The target is a YopX protein domain-containing protein from Bacillales, and the sequence used here may be just one domain of it. The site spans several strands and nearby loops, and the binder is an antibody Fv.

Target sequence: MIKNGNYCIFKGEEYEMTEDMDGNLLILTDNPLSIKEGFIDRFNSKVFSKIVTPHEITNCYSIRTKGKLDGKVVNISKETTDQYYIGTSDSIIAQELGLEQTDKYYYDKWIPKDQVEVFEEKIDIKF

Starting antibody: VH: EVQLVESGGGLVQPGGSLRLSCAASGFPFILFDMNWVRQAPGKGLEWVGFIGNEFNGGTTEYSTSVKGRFTISRDNSKNTLYLQMNSLRAEDTAVYYCARESGGYILAFWGQGTLVTVSS VL: DIQMTQSPSSLSASVGDRVTITCRASSSIDYVHWYQQKPGKAPKLLIYDTSTLKSGVPSRFSGSGSGTDYTLTISSLQPEDFATYYCQQDDYYPWTFGQGTKLEIK

Backbone model:
């Protein structure tokens, strides 16, 4: 499936990580047993989160699923059986690929999978 | 804790150049869009521009007042944001703030600023 | 460019007063953000996305509005609220701030 996110290792397990508006680092899981490890359901969403510090986590990385189309690199956010939803914030690339503005600073469009070369971009995160 | 510390301000003559730095710490710098905002003495805030994060190729946007004269860059290995200012004018005299976005486009974290004075 | 016009440019008020600051955009936008700046200090985010208070901001602050007209309200002014307040739009580049509203103690 399409993978886009930031991740880290906390106590030997991989978690998705994010930041709240105060700059606190959060790790996320949908596993309700995580409550025993100090996670809480902050948003009543059945997504459990825990505030962590950089020294409590290791091996942090970011993964983005990208596509190459007509020599241009785009983001891939979702898929159907035969299409990818591609997008970019670059208005020049968007114009050249015929993407539609669907958000104030973003352009995207469904496109057949056979037109796109898919790859993952992984970058180590350092604190 | 998120920290942003600007440096490189000083006195410069009209037509001169100056490079500002913003040292970032306490967050994974490469994941965040970074901004410059300035404030002339006794005046309001003016957005100068931004540079995108690692995943958008470091795209930039500039205010109309500085476009073509100022260049925003970043060195992700040094966790440092730069503002190269060329062809400086008296109206560029300001405190220059480094700011980091949160939740998309929201300037949630600010440095304390560095003063640039453009005067003959 | 979207121009942001604040009203009033300055005002004097007493502790306990209700204060309203308005921000008008030159064309329709979706959100504004509000910043507080005290003398000699960097701006500090108070309210984002028109009405959401940043963590640690007292509940006497509130924001509202839509389209071209936005409002920051302080329901009961406190001594620490004397500052300059700025609205800001991020719907269109270049991002723009209002000219500021200076709030002084009477």
């Amino acid at each position: 499936m399409i993978k886009n996110g930031n991740y880290c290792i906390f106590k030997g397990e991989e978690y998705e990580m994010t930041e709240d508006m105060d700059g606190n680092l959060l790790i996320l899981t949908d596993n309700p047993l995580s409550i025993k490890e100090g996670f809480i359901d902050r948003f009543n969403s059945k997504v459990f989160s825990k505030i962590v510090t950089p020294h409590e986590i290791t091996n942090c990385y970011s993964i983005r699923t990208k596509g190459k189309l007509d020599g241009k690199v785009v983001n891939i956010s979702k898929e159907t059986t035969d299409q990818y939803y591609i997008g970019t914030s670059d208005s020049i690339i968007a114009q050249e690929l015929g993407l539609e503005q669907t958000d104030k600073y973003y352009y995207d469009k469904w496109i057949p999978k056979d037109q796109v070369e898919v790859f993952e971009e992984k970058i180590d995160i350092k604190f | 804790e998120v920290q942003l510390v600007e440096s490189g301000g000083g006195l410069v003559q009209p037509g001169g150049s100056l490079r500002l730095s913003c040292a970032a710490s306490g967050f994974p710098f490469i994941l965040f869009d970074m901004n410059w905002v300035r404030q002339a003495p006794g005046k309001g805030l003016e957005w100068v521009g931004f540079i995108g994060n690692e995943f958008n190729g470091g795209t930039t946007e500039y205010s109309t007042s500085v476009k073509g004269r100022f260049t925003i860059s970043r060195d992700n290995s040094k966790n440092t944001l730069y503002l190269q200012m060329n062809s400086l004018r008296a109206e560029d005299t300001a405190v220059y703030y480094c700011a980091r976005e949160s939740g998309g486009y929201i300037l949630a974290f600010w440095g304390q600023g560095t003063l640039v004075t453009v005067s003959s | 460019d979207i121009q942001m016009t604040q009203s009033p440019s300055s005002l004097s008020a007493s502790v306990g007063d209700r204060v309203t600051i308005t921000c008008r955009a030159s064309s329709s936008i979706d959100y504004v953000h509000w910043y507080q700046q005290k003398p000699g200090k960097a701006p500090k985010l108070l309210i984002y996305d028109t009405s959401t208070l940043k963590s640690g901001v007292p509940s006497r602050f509130s924001g509202s509005g839509s389209g071209t007209d936005y409002t920051l309200t302080i329901s009961s002014l406190q001594p620490e609220d004397f500052a300059t307040y700025y609205c800001q739009q991020d719907d269109y580049y270049p991002w723009t701030f209002g000219q500021g509203t200076k709030l002084e103690i009477k």

Nothing here is measured in a lab: both the structures and the effects of mutations are computed. Antibody residues carry H: for the heavy chain or L: for the light chain and are numbered sequentially along each, while target residues have no prefix.

In the starting model, CDR-H1 and CDR-H2 lie against Ser62, Arg64, Ile123, Ile125 and Phe127. CDR-H3 and CDR-L2 meet the stretch from Glu19 to Gly23, while CDR-L3 and H:Tyr105 hold the loop bearing Lys104 and Tyr105. Each variant is built from and compared with the current lead, initially this antibody.

Mutating H:Phe32 to Ile, L:Ser55 to Asn and L:Tyr92 to Leu leaves predicted binding essentially unchanged, so the current lead stays. L:Asn55 preserves the hydrogen bond to Asp22, and L:Leu92 keeps the backbone hydrogen bond to Tyr105. H:Ile32 only grazes Glu19 and H:Pro28 leaves Ile125, with no evident net cost.

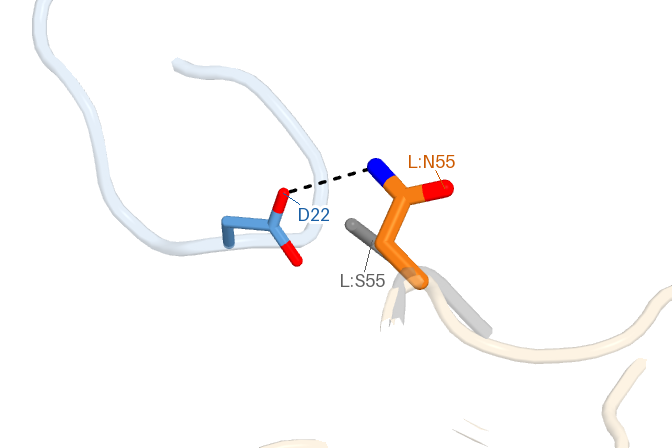
L:Ser55 to Asn beside Asp22, with the old side chain gray, the new one orange and target residues blue. Throughout, dashed lines are the polar contacts of just the one model drawn; the text goes by what most predictions agree on, which may be fewer bonds.

Combining H:Pro28 to Arg, H:Gly103 to Ile and L:Ser55 to Gly gives a large predicted loss. The antibody cannot be placed reliably, so only the old contacts offer clues. Arginine may suit proline's hydrophobic partners, Ile125 and Phe127, poorly. Isoleucine could crowd Met21, and glycine has no hydroxyl to offer Asp22.

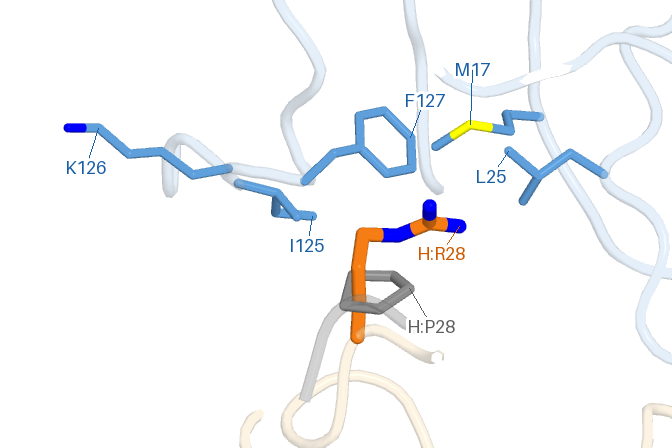
H:Pro28 to Arg, shown with Ile125, Lys126 and Phe127.

The variant with H:Tyr105 to Leu, L:Tyr48 to Asn and L:Tyr93 to Phe is computed to be strongly unfavorable, and its pose is uncertain. In the current lead, H:Tyr105 and L:Tyr93 rest against the target's Tyr105, and framework residue L:Tyr48 against Met21. Removing two of these rings may weaken both patches.

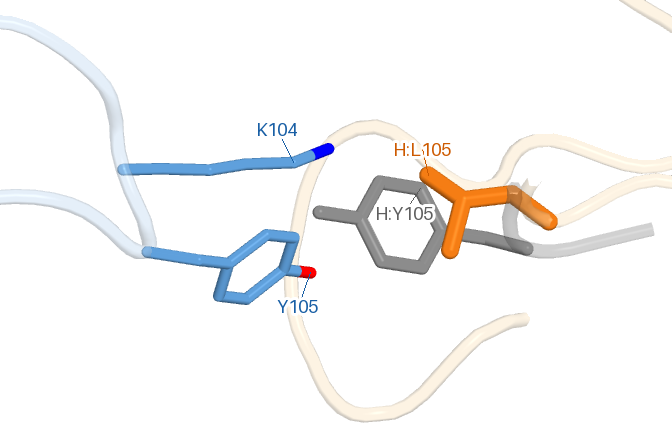
H:Tyr105 to Leu, next to the target's Lys104 and Tyr105.

With H:Phe32 to Tyr, L:Asp91 to Pro and L:Tyr93 to Leu, predicted binding is reduced. H:Tyr32 adds a hydrogen bond to Glu19, but L:Leu93 shifts from Tyr105 to Lys104, and the backbone hydrogen bonds from CDR-L3 to Tyr105 disappear. Proline, which restricts the backbone and lacks an amide hydrogen, is a plausible cause.

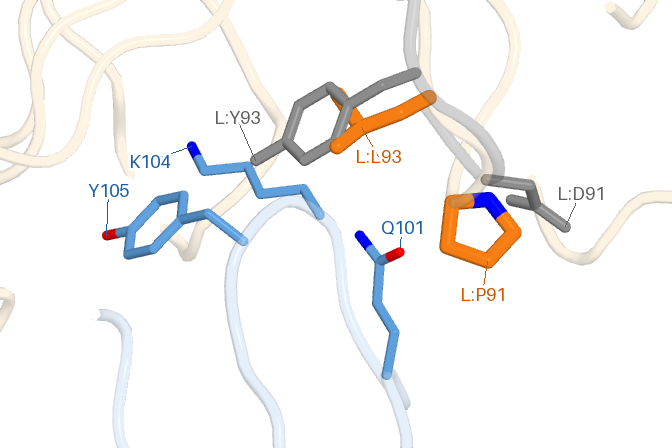
L:Tyr93 to Leu and L:Asp91 to Pro near Lys104 and Tyr105, with the old binder laid onto the new pose.

Pairing H:Phe109 to Ser with L:Tyr48 to Arg is predicted to be severely damaging. No dependable model of the complex emerges. The original rings cover Asp22 and Gly23, and Met21, respectively, and a small polar residue and a charged one probably cannot replace that surface.

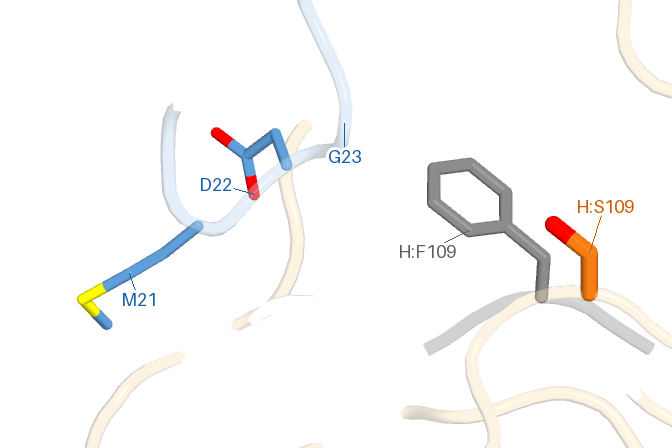
H:Phe109 to Ser alongside Met21, Asp22 and Gly23.

Together, H:Arg100 to Tyr, H:Ile106 to Arg and L:Tyr92 to Leu are predicted to weaken binding sharply. The pose is unresolved, but tyrosine cannot keep the salt bridge to Glu19, and arginine puts a charge where isoleucine meets Met21. Since L:Leu92 appears in a tolerated variant, the heavy-chain mutations are the likelier causes.

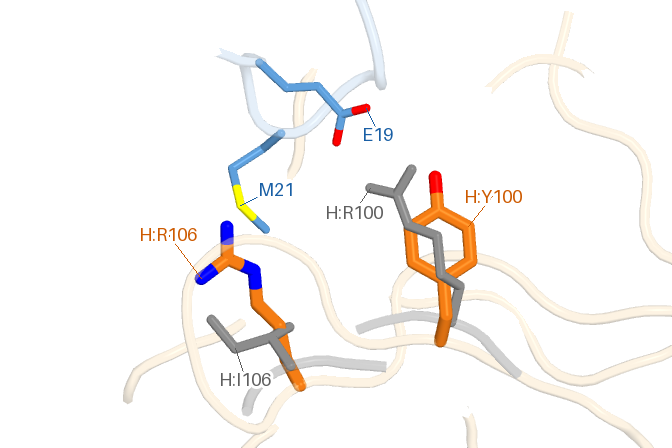
H:Arg100 to Tyr and H:Ile106 to Arg near Glu19 and Met21, with the variant laid onto the earlier design's pose.

Changing H:Pro28 to Trp, H:Ile30 to His and H:Asn56 to Ser brings a large predicted loss, with no trustworthy pose. Of the original residues, only H:Pro28 sits firmly on the target, at Ile125 and Phe127. Tryptophan may be too bulky there, or CDR-H1 may depend on proline's rigidity.

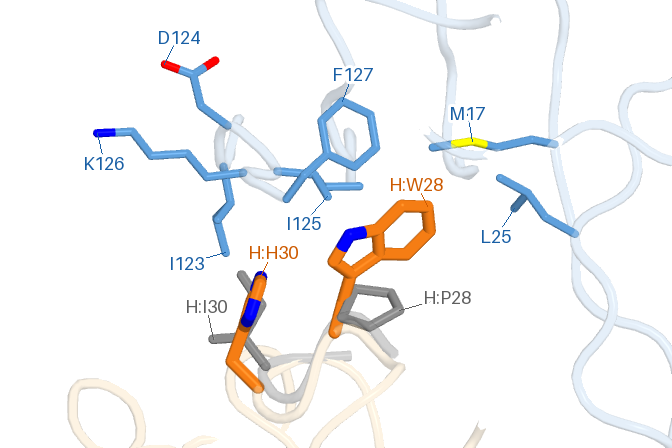
H:Pro28 to Trp and H:Ile30 to His, with the target stretch from Ile123 to Phe127.

For H:Leu31 to Gln, L:Ser55 to Lys and L:Tyr93 to Ile, predicted binding is greatly reduced. The model is too uncertain to show new contacts. Glutamine makes a hydrophobic partner of Ile125 polar, lysine may be too long to replace serine at Asp22, and isoleucine offers Tyr105 a different shape.

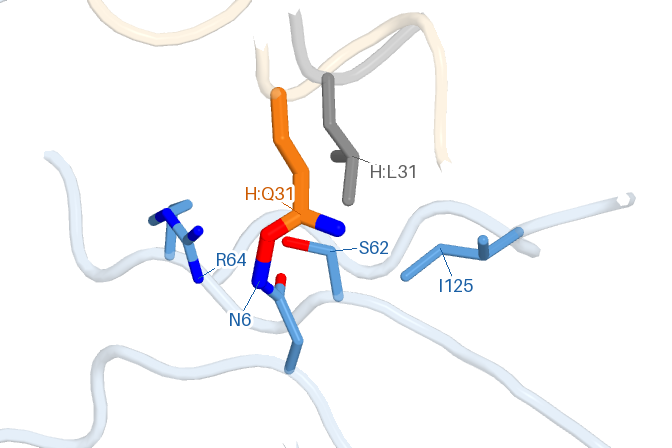
H:Leu31 to Gln among Asn6, Ser62, Arg64 and Ile125.

The pair H:Phe55 to Val and H:Ser102 to Phe is computed to be highly unfavorable. Valine still reaches Arg64 but gives up Ser62, Ile123 and the backbone hydrogen bond to Lys66. H:Phe102 spreads over Glu19, Asp20 and Met21, while H:Ile106 loses Met21 and the hold on Tyr105 loosens, suggesting that the added bulk displaces its neighbors.

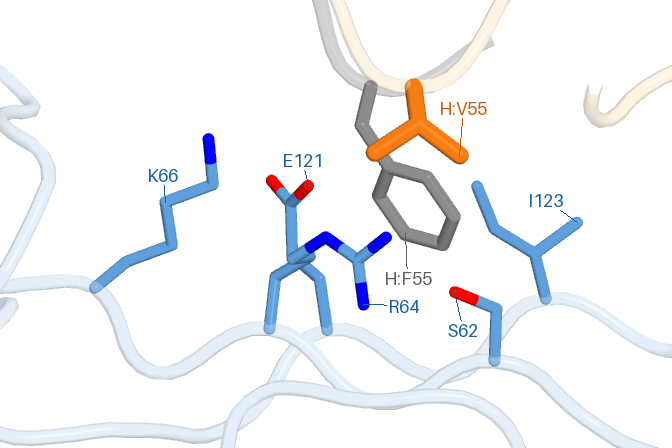
H:Phe55 to Val, facing Ser62, Arg64, Lys66 and Ile123.

A variant carrying H:Phe55 to Ile, L:Asp90 to Glu and L:Trp95 to Tyr is predicted to weaken binding. Isoleucine retains the packing but not the backbone bond to Lys66. L:Glu90 trades the Lys104 salt bridge for a backbone hydrogen bond, and Tyr105 loses its hydrogen bonds with both mutated light-chain positions and L:Asp91. Even conservative mutations can apparently upset this loop's geometry.

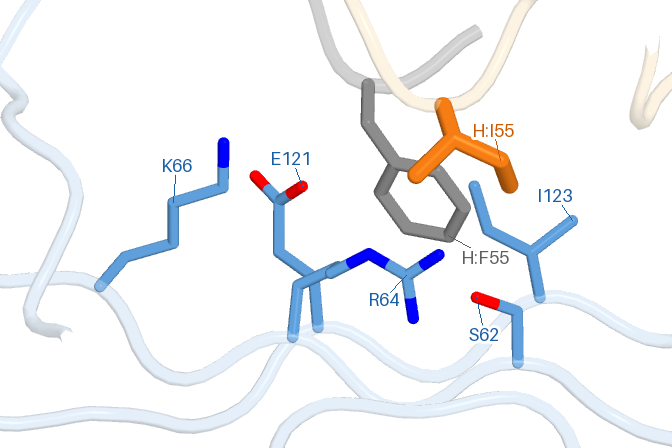
H:Phe55 to Ile, with Ser62, Arg64, Lys66 and Ile123.

Combining H:Phe32 to Tyr, H:Phe55 to Ile and L:Tyr92 to Trp gives a predicted loss. H:Tyr32 again hydrogen-bonds to Glu19, and L:Trp92 keeps the backbone bond to Tyr105. This time H:Ile55 holds Arg64 and Lys66 but lets go of Ser62 and Ile123, which hints that a branched side chain cannot do everything the ring does.

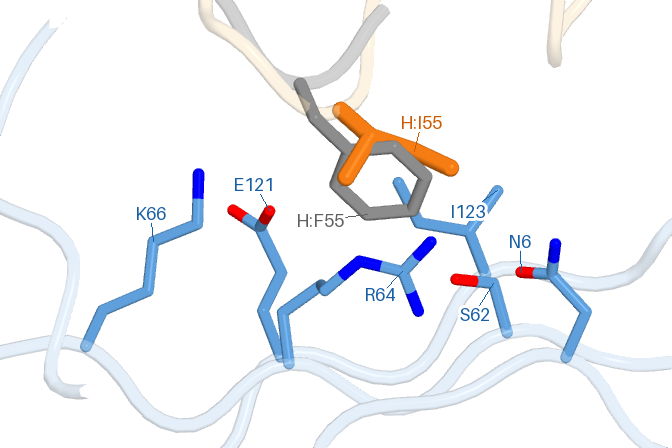
H:Phe55 to Ile, with Asn6, Ser62, Arg64, Lys66 and Ile123.

Mutating L:Tyr31 to Glu and L:Tyr93 to Arg is predicted to strengthen binding, and this variant replaces the starting antibody as the current lead. L:Tyr31 has no consistent partner on the target, whereas glutamate forms a salt bridge with Lys104. L:Arg93 still lies against Tyr105, as its long chain and flat tip allow. The salt bridge is an appealing explanation, though neither mutation is tested alone.

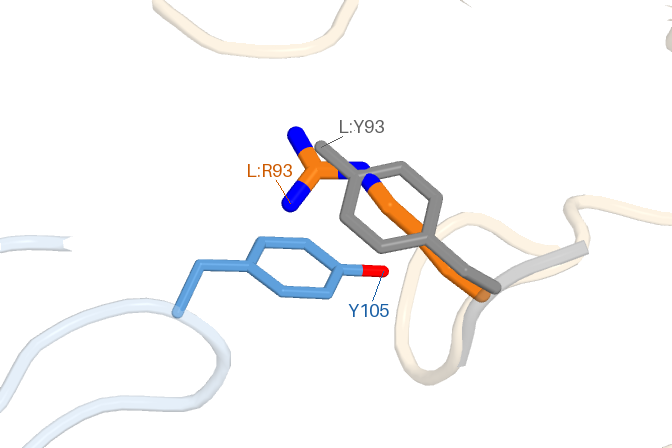
L:Tyr93 to Arg against the target's Tyr105.

Introducing H:Tyr105 to Lys and L:Ser55 to Arg is predicted to be very damaging. L:Arg55 exchanges the Asp22 hydrogen bond for packing there and a salt bridge to Asp20. H:Lys105 comes away from the target, and Lys104 leaves L:Glu31 and L:Asp90 for L:Asp30. Replacing a ring with a positive charge beside Lys104 may drive that rearrangement.

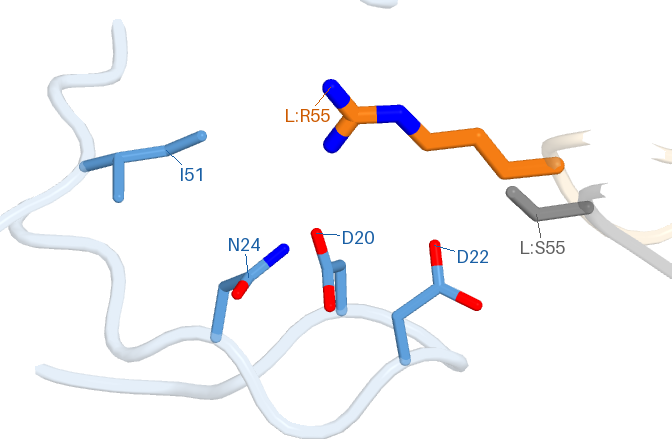
L:Ser55 to Arg near Asp20, Asp22 and Asn24.

With H:Leu31 to Phe, H:Phe55 to Leu and H:Ser102 to Asn, predicted binding is much reduced. H:Phe31 keeps Ile125 and adds Ser62, and H:Asn102 stays on Met21. However, H:Leu55 loses Ser62 and Ile123, and H:Glu54 also parts from Ile123. Suspicion again falls on the missing ring.

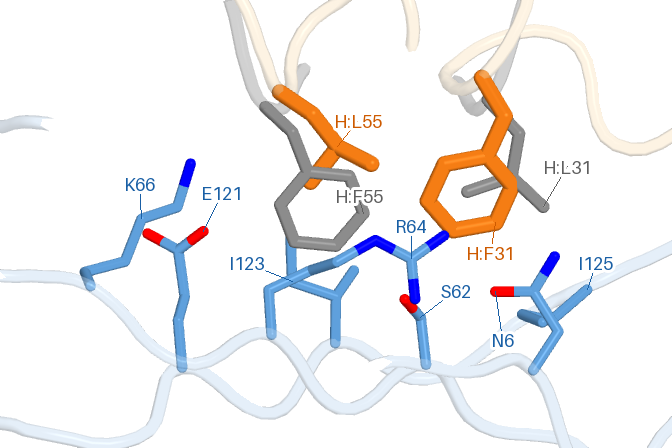
H:Phe55 to Leu and H:Leu31 to Phe, with Ser62, Arg64, Ile123 and Ile125.

The single mutation H:Phe55 to His is computed to be favorable and joins the current lead. Histidine keeps all of phenylalanine's contacts, reaches Ile63, and hydrogen-bonds to Ser62 and Glu121, while H:Leu31 also settles against Ser62. Here the credit belongs to one mutation. A flat ring with polar nitrogens seems to suit a surface that mixes hydrophobic and polar groups.

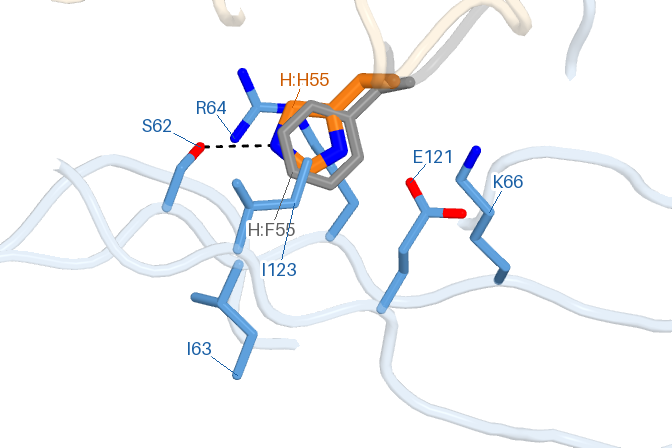
H:Phe55 to His among Ser62, Ile63, Arg64, Glu121 and Ile123.

Changing H:Phe32 to His, H:Asn56 to Asp and H:Ser102 to Ala yields a predicted gain, and all three are carried forward. H:Asp56 forms a salt bridge with Arg64, where asparagine makes no lasting contact. H:Ala102 stays against Met21, and H:His32 only brushes Glu19. The new charge pair is the likeliest contributor, but its effect is not isolated.

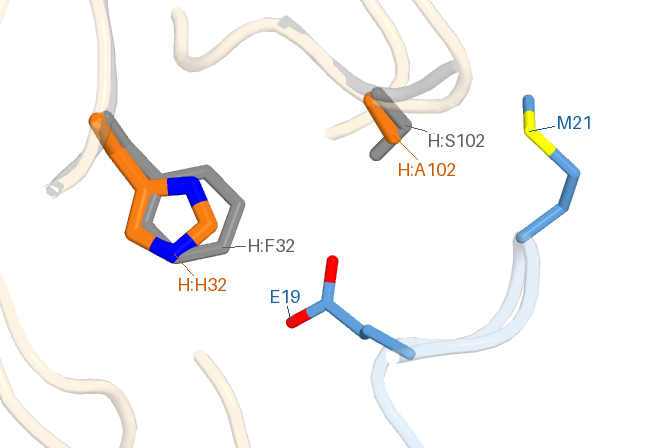
H:Ser102 to Ala and H:Phe32 to His beside Glu19 and Met21.

The combination of H:Leu31 to Met, H:Tyr105 to Trp and L:Ser55 to Leu is predicted to weaken binding greatly. H:Met31 and H:Ile30 both lose Ile123, and H:Trp105 keeps the target's Tyr105 but loses Lys104. L:Leu55 touches Asp22 without hydrogen-bonding to it. These small losses across the site may add up.

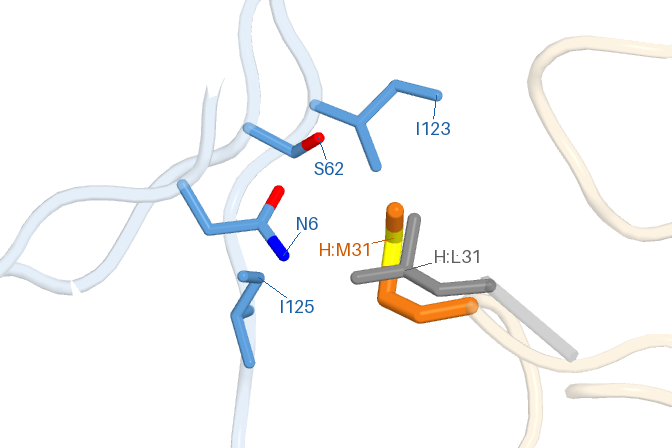
H:Leu31 to Met, with Asn6, Ser62, Ile123 and Ile125.

The best design overall carries H:Phe32 to His, H:Phe55 to His, H:Asn56 to Asp, H:Ser102 to Ala, L:Tyr31 to Glu and L:Tyr93 to Arg. It shows a large predicted gain over the start, and its interface is modelled with confidence.

Final antibody: VH: EVQLVESGGGLVQPGGSLRLSCAASGFPFILHDMNWVRQAPGKGLEWVGFIGNEHDGGTTEYSTSVKGRFTISRDNSKNTLYLQMNSLRAEDTAVYYCAREAGGYILAFWGQGTLVTVSS VL: DIQMTQSPSSLSASVGDRVTITCRASSSIDEVHWYQQKPGKAPKLLIYDTSTLKSGVPSRFSGSGSGTDYTLTISSLQPEDFATYYCQQDDYRPWTFGQGTKLEIK

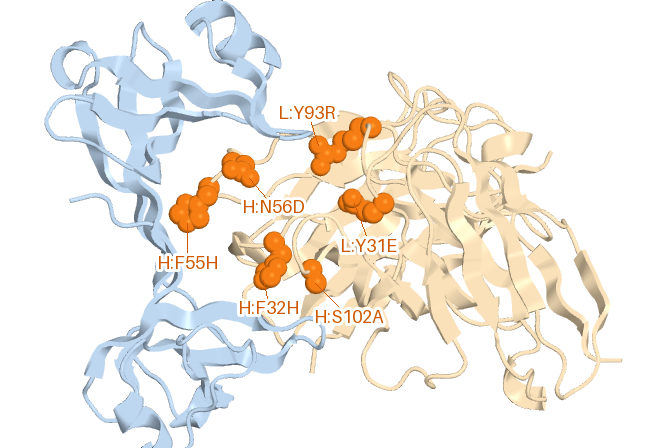
The whole final complex, with the target pale blue, the binder pale orange and side chains that differ from the start as orange spheres.

On the strands around Ser62 and Glu121, the predictions favor a flat ring that can hydrogen-bond, H:His55, the only mutation tested by itself. Beside it, hydrophobic H:Pro28, H:Ile30 and H:Leu31 cover Ile123, Ile125 and Phe127. The predictions also favor designs that place acidic side chains by the target's basic ones, with H:Asp56 at Arg64 and L:Glu31, L:Asp90 and L:Asp91 around Lys104.

The favored designs hold the target's Tyr105 with H:Tyr105, L:Trp95, tyrosine or arginine at L:93, and the backbone hydrogen bonds of CDR-L3. They surround Met21 with H:Ile106, L:Tyr48 and a small residue at H:102. Glu19 pairs with H:Arg100, while Asp22 meets basic L:Lys54, aromatic H:Phe109 and a short hydrogen-bonding side chain at L:55.

The predictions argue against aliphatic residues at H:55, bulk at H:102, proline at L:91, and replacing H:Pro28, H:Tyr105 or L:Tyr48, although each warning rests on combined mutations. Overall, they favor adding polar contacts while leaving the main packing and hydrogen bonds in place.